The target was a DUF3019 domain-containing protein from Vibrio, with this sequence: MKHKLFIALGLSLFGTAAMAQSLPPASIQSLGCDQATNRCSLTLNLEQVGPAECTANQITWESDSEQGKLAVALLSSAMMTNHQVEIELSNACYNALPELASFNVLARKSVK

The starting design was a 76-residue minibinder: SIIDAMTLDEVLELAEGIPDSPSMSDILKRVKKRYLKLVRRMKREAKAAPGDSEEDKEARRRFKQLVKFFVVAFAN

Structure prediction before any mutation:
Amino acid sequence: MKHKLFIALGLSLFGTAAMAQSLPPASIQSLGCDQATNRCSLTLNLEQVGPAECTANQITWESDSEQGKLAVALLSSAMMTNHQVEIELSNACYNALPELASFNVLARKSVK
Amino acid sequence: SIIDAMTLDEVLELAEGIPDSPSMSDILKRVKKRYLKLVRRMKREAKAAPGDSEEDKEARRRFKQLVKFFVVAFAN
Repeated sequence: MKHKLFIALGLSLFGTAAMAQSLPPASIQSLGCDQATNRCSLTLNLEQVGPAECTANQITWESDSEQGKLAVALLSSAMMTNHQVEIELSNACYNALPELASFNVLARKSVK
Repeated sequence: SIIDAMTLDEVLELAEGIPDSPSMSDILKRVKKRYLKLVRRMKREAKAAPGDSEEDKEARRRFKQLVKFFVVAFAN
């Protein structure tokens, strides 16, 4: 308690990173991008994700950075080839949506 | 079969195995090449699926969507 409380109370409001999440393996249901805002979002086959400040069924990220472009390419290919993903959310929110921090694309079963 | 996983193994390798030393631009170029292989494969599958079944319609829709994502990730 004291170890986290000292830093958080000195600078900001409560629990800024308390709800950062690593999500279980999930399938991408949809993915869309808006080039006017340079934002993409996806939905998983999970109902509600993210911290209390931005719990939603969508996850968002910036698409115009090199890392965001990489995420578009890899997550869209995972969706198209029916691979599951593991998503890690940051503690940030954008328009009430949880922000993507990182992801892994999981291998499919090799036996049919 | 094992061969069915090769192109996705290439995608996973790009996501997990890219070291910090290469520039992000070099990483994107490598991903672009492999993404184009996926685009070409999905184009072939869409062309092989000209009918009105749900499977055929989905194959054509997926190809069109993949092209849109290619533009977001790699155009200009």

Every structure and every effect reported here came from computational prediction rather than measurement.

The first trial, Leu28Gln + Arg41Leu + Phe69His in the binder, was predicted to diminish binding sharply. Phe69, on the binder's third helix, had rested against target Leu31, Val72, Ser76, Met79 and Met80. On the second helix, Leu28 had met target Glu66, Lys69 and Leu70, while Arg41 only grazed target Thr81. The variant could not be placed reliably. A smaller, more polar histidine plausibly suited the largely hydrophobic patch poorly, though its effect was not isolated. The starting sequence remained the working design.

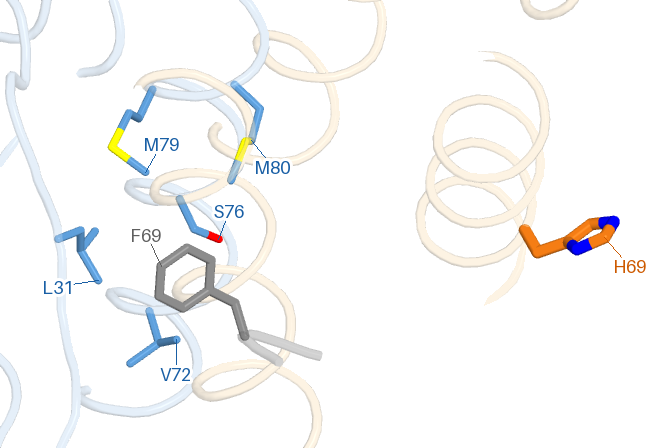
Phe69His laid onto the earlier pose, with the old side chain gray, the new one orange, and target Leu31, Val72, Ser76, Met79 and Met80 blue. The close-ups each come from a single predicted structure, whose polar contacts are dashed; the text counts only contacts that most of the models share.

In the second trial, Leu8Ser + Leu12Arg + Arg62Tyr was strongly disfavored by the calculation. Binder Arg62 had lain against target Met80 and hydrogen-bonded to its backbone, and a rigid ring may have fitted there less well than a flexible, positive chain. Neither first-helix leucine had steadily touched the target, but making them polar could have weakened the binder's own fold. No convincing complex emerged to separate these possibilities.

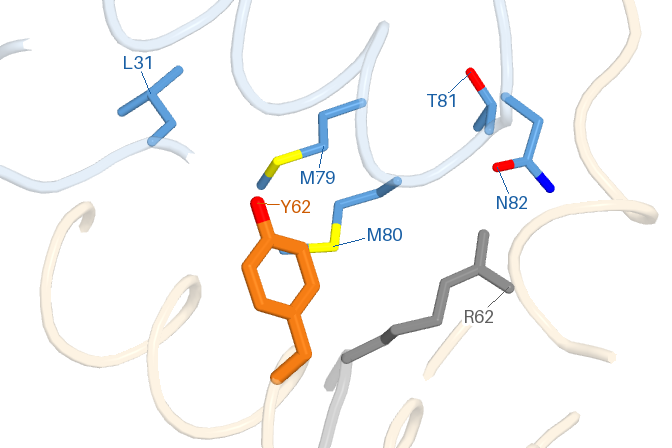
Arg62Tyr overlaid on the earlier pose, near target Leu31, Met79, Met80, Thr81 and Asn82.

Leu66Gly + Ala73Met + Phe74Met, the third trial, was expected to hurt badly. Along the binder's third helix, Leu66 had touched target Met80, Ala73 had touched target Val72, and Phe74 had covered target Ala73. The new contacts were uncertain, but glycine removes a side chain and tends to loosen a helix, and methionine may have needed more room than the binder's alanine left.

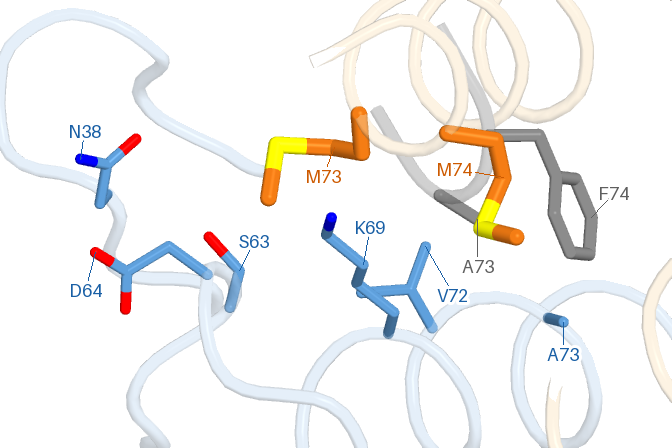
Ala73Met and Phe74Met, with target residues including Lys69, Val72 and Ala73.

The fourth trial brought Glu16Asn + Tyr35Ser + Gln65Val, which the calculation heavily disfavored. Binder Tyr35 had leaned on target Ala73 and hydrogen-bonded to target Ser76. Binder Gln65 had met target Met80, while Glu16 had no steady partner. The variant's position was unresolved. Serine kept a hydroxyl but probably lacked the reach and surface of the tyrosine ring.

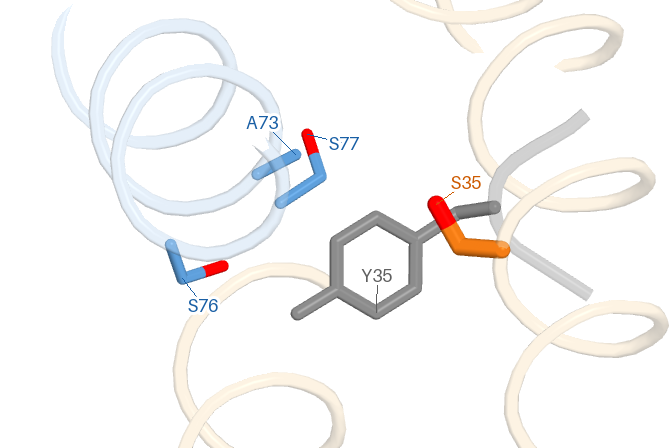
Tyr35Ser set on the earlier pose, beside target Ala73, Ser76 and Ser77.

For the fifth trial, Leu12Met + Val71Trp + Ala73Trp, the prediction was greatly diminished binding. Binder Val71 had only brushed target Gln35, binder Ala73 had sat against target Val72, and Leu12 had made no lasting contact. No dependable arrangement was found. Crowding was a reasonable inference, especially where tryptophan took the place of a single methyl group.

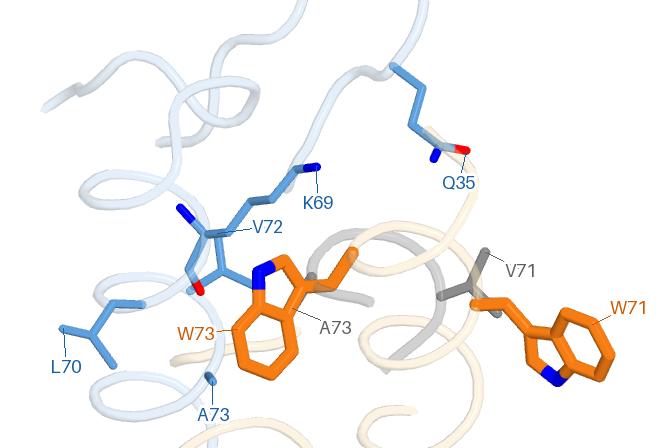
Ala73Trp and Val71Trp on the earlier pose, with target Gln35, Lys69, Leu70, Val72 and Ala73.

The sixth trial, Ala15Leu + Glu16Arg + Tyr35Trp, was expected to hurt considerably. Of these binder positions, only 35 had steadily engaged the target, and the variant had no clear docking position. Tryptophan is aromatic, but its different shape and donor position may not have reproduced tyrosine's hydrogen bond to target Ser76. The first-helix replacements could also have contributed.

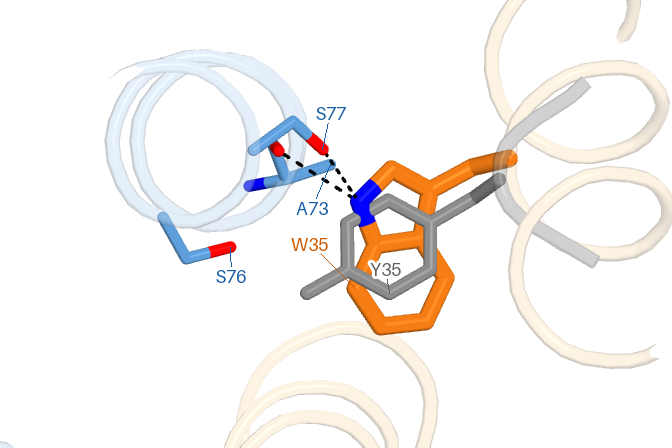
Tyr35Trp alongside target Ala73, Ser76 and Ser77.

In the seventh trial, Leu28Glu + Leu38Ala + Val72Phe was predicted to diminish binding severely. Binder Leu38 had contacted target Ser77, and binder Val72 had nestled among target Cys33, Gln35 and Val72. Without a trustworthy complex, several explanations remained open: alanine gave up surface, phenylalanine may have overfilled its site, and glutamate at binder position 28 may have been repelled by target Glu66.

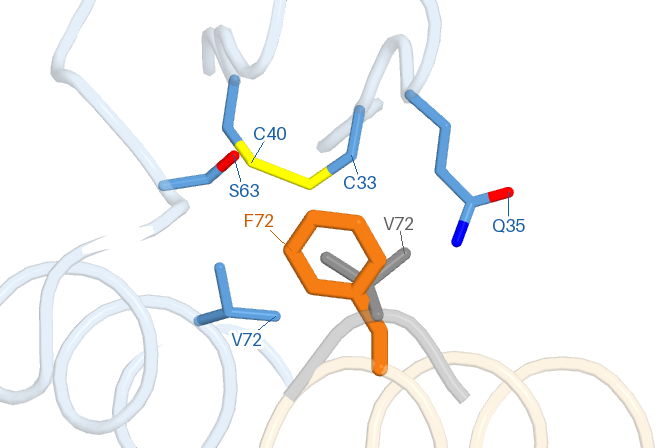
Val72Phe among target Cys33, Gln35, Cys40, Ser63 and Val72.

Leu12Arg + Tyr35Ile + Val72Ile made up the eighth trial and was strongly disfavored. Isoleucine at binder position 35 could not supply the side-chain hydrogen bond to target Ser76, and at position 72 it added a carbon beside target Cys33 and Val72. The variant's contacts could not be established, so that modest enlargement could not be judged apart from its more drastic companions.

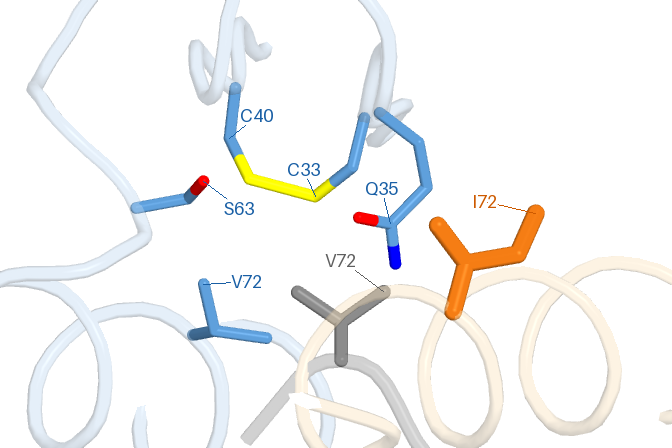
Val72Ile with target Cys33, Gln35, Cys40, Ser63 and Val72.

The ninth trial, Ala5Glu + Leu28Arg + Glu54Asp, was predicted to boost binding, and it became the working design. Binder Leu28 had lain against target Glu66, Lys69 and Leu70. The binder now shifted, and Arg28 lost that packing and sat near the like charge of target Lys69. Binder positions 5, in a loop, and 54, in the third helix, had no steady target contact before or after. These contacts did not explain the gain.

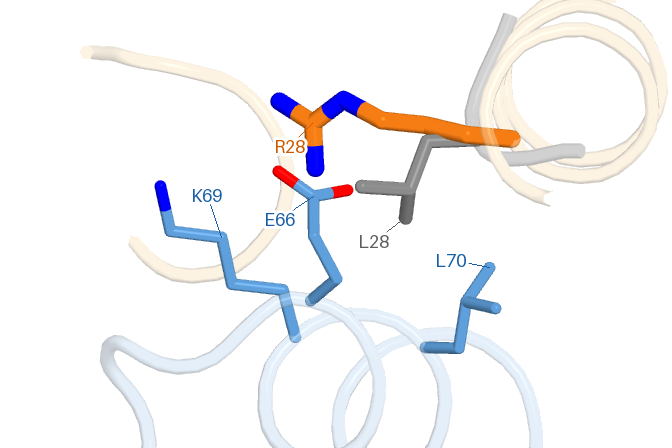
Leu28Arg beside target Glu66, Lys69 and Leu70.

Built on that design, the tenth trial, Leu14Phe + Ile27Leu + Lys43Tyr, was expected to hurt substantially. Binder Ile27 by then only skimmed target Leu70, and Leu14 and Lys43 had no regular partners on the target, yet the variant found no reliable placement. Interface contacts offered little explanation, although packing within the binder may have changed.

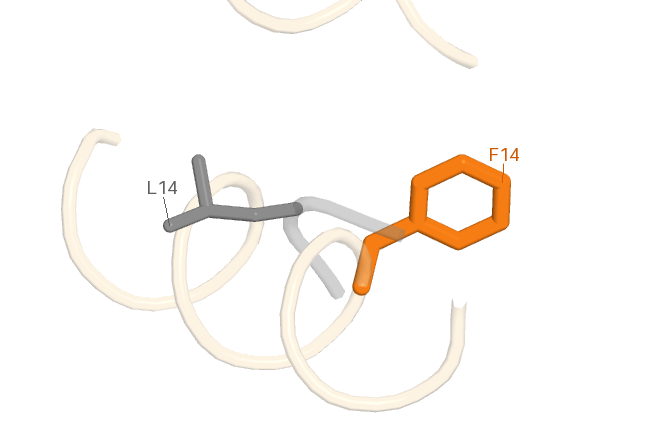
Leu14Phe superimposed on the earlier pose, with no target residue near enough to draw.

With Glu5Asp + Met6Glu + Arg62Gln, the eleventh trial, predicted binding fell steeply. Binder loop positions 5 and 6 had not held the target, whereas Arg62 had both packed against target Met80 and bonded to its backbone. The new geometry was uncertain. Glutamine can donate hydrogen bonds but is shorter and uncharged, so reach or charge may have mattered.

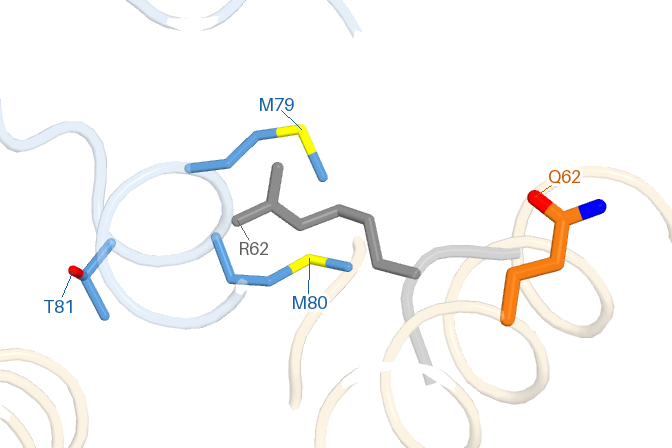
Arg62Gln on the earlier pose, next to target Met79, Met80 and Thr81.

The twelfth trial combined Asp4Gln + Tyr35Ala + Arg41Phe, and the calculation disfavored it by a wide margin. In the working design, Tyr35 had spanned target Ala73 and Ser77 while bonding to Ser76. Binder Arg41 had hardly reached target Thr81, and Asp4 had no steady contact. No credible complex resulted. Losing both ring and hydroxyl was a likely cause, though not a demonstrated one.

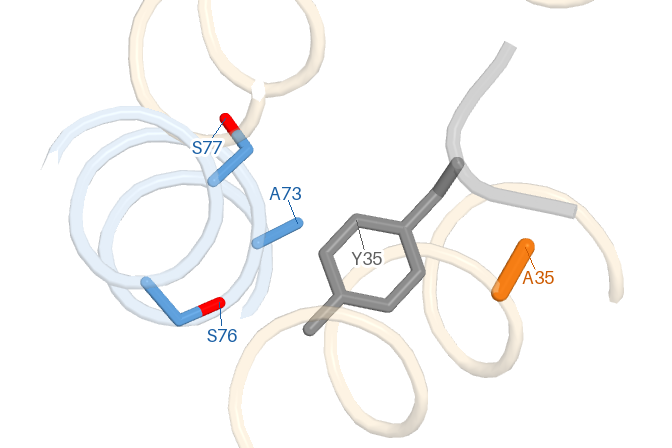
Tyr35Ala laid over the earlier pose, with target Ala73, Ser76 and Ser77.

Lys43Tyr + Arg62Lys + Phe70Met, the thirteenth trial, was expected to help greatly and was carried into the working design. Binder Lys62 still lay against target Met80 but lacked arginine's backbone hydrogen bond, so that bond appeared dispensable. Binder positions 43 and 70 had no steady target contact in either form. The pose shifted, however: binder Met24 left target Glu66, binder Ser25 gained a hydrogen bond to it, and Arg28 settled against target Glu66 and Lys69.

This reseating may have accounted for the gain, but no single replacement could take the credit. Since Lys43Tyr had also appeared in the tenth trial, that earlier loss probably involved its companions.

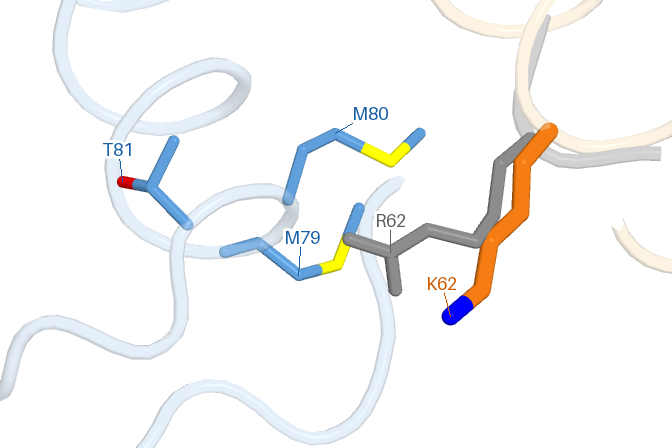
Arg62Lys beside target Met79, Met80 and Thr81.

In the fourteenth trial, Val31Ala + Leu38Tyr + Phe69Trp was predicted to diminish binding markedly. Binder Val31 had touched target Leu70 and Leu74, and Leu38 had touched target Ser77 and Thr81. Binder Phe69 had occupied its original patch, now extended to target Cys33. The variant could not be positioned with confidence. Shrinking one side chain while enlarging the others may have spoiled a close match in shape.

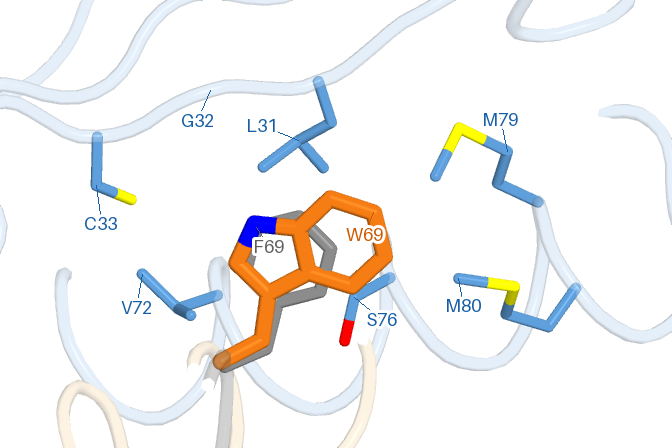
Phe69Trp on the earlier pose, among target Leu31, Gly32, Cys33, Val72, Ser76, Met79 and Met80.

The fifteenth trial, Leu38Glu + Lys62Val + Ala73Ile, was heavily disfavored by the calculation. Glutamate put a charge where leucine had covered target Ser77 and Thr81, and valine shortened the side chain reaching target Met80. Isoleucine added bulk where binder Ala73 had fitted against target Val72 and Ala73. Any of these could have mattered, and no well-defined complex was available to distinguish them.

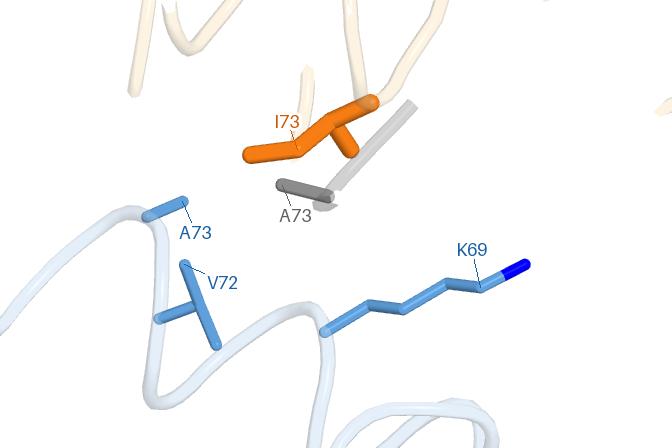
Ala73Ile facing target Lys69, Val72 and Ala73.

Gln65Arg + Leu66Val + Phe74Tyr, the sixteenth trial, was expected to hurt a great deal. Binder Gln65 and Leu66 had both rested on target Met80, and Phe74 on target Ala73. Their successors' contacts were unresolved. Valine is shorter than leucine and less suited to a helix, while the added charge and hydroxyl may have been poorly accommodated against nonpolar partners.

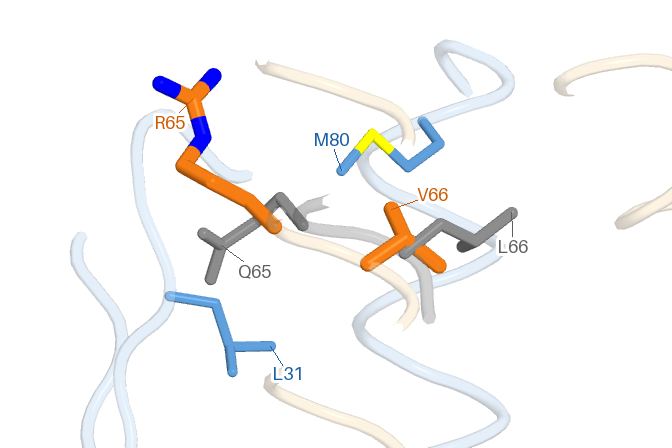
Leu66Val and Gln65Arg overlaid on the earlier pose, near target Leu31 and Met80.

The best design overall came from the thirteenth trial. It carried Ala5Glu + Leu28Arg + Lys43Tyr + Glu54Asp + Arg62Lys + Phe70Met, had a confidently predicted interface, and was strongly favored over the start.

Its sequence was: SIIDEMTLDEVLELAEGIPDSPSMSDIRKRVKKRYLKLVRRMYREAKAAPGDSDEDKEARRKFKQLVKFMVVAFAN

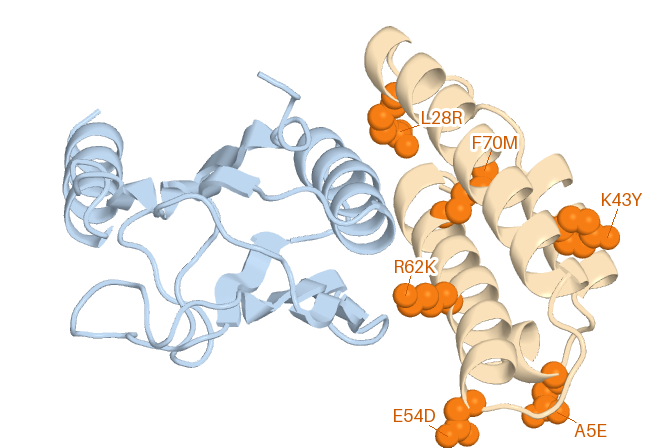
The whole final complex, with the target pale blue, the binder pale orange, and side chains that differ from the start as orange spheres.

What the predictions favored against this target was a closely fitted, mostly hydrophobic face formed by the binder's second and third helices. On the second, Ile27 and Val31 covered target Leu70, Leu38 met target Ser77 and Thr81, and Tyr35 supplied both a ring for packing and a hydroxyl for target Ser76. On the third, Phe69 filled the broad patch around target Leu31 and Met79, compact Val72 and Ala73 fitted against target Val72, and Phe74 covered target Ala73. Binder Met42, Lys62, Gln65 and Leu66 gathered around target Met80, with a long, flexible, positive side chain apparently preferred at position 62. At the polar end, target Glu66 took a hydrogen bond from binder Ser25 and formed a salt bridge with Arg28, despite the nearby target Lys69.

The predictions disfavored combinations that replaced binder Tyr35, Leu38, Phe69 or Phe74, enlarged Val72 or Ala73, shortened Val31 or Leu66, removed the positive charge at position 62, or put glutamine or glutamate at position 28. Because replacements always came in groups, each of these preferences was an inference. The favored designs kept the central aromatic and small hydrophobic contacts intact, and varied only the rim of the interface and positions outside it.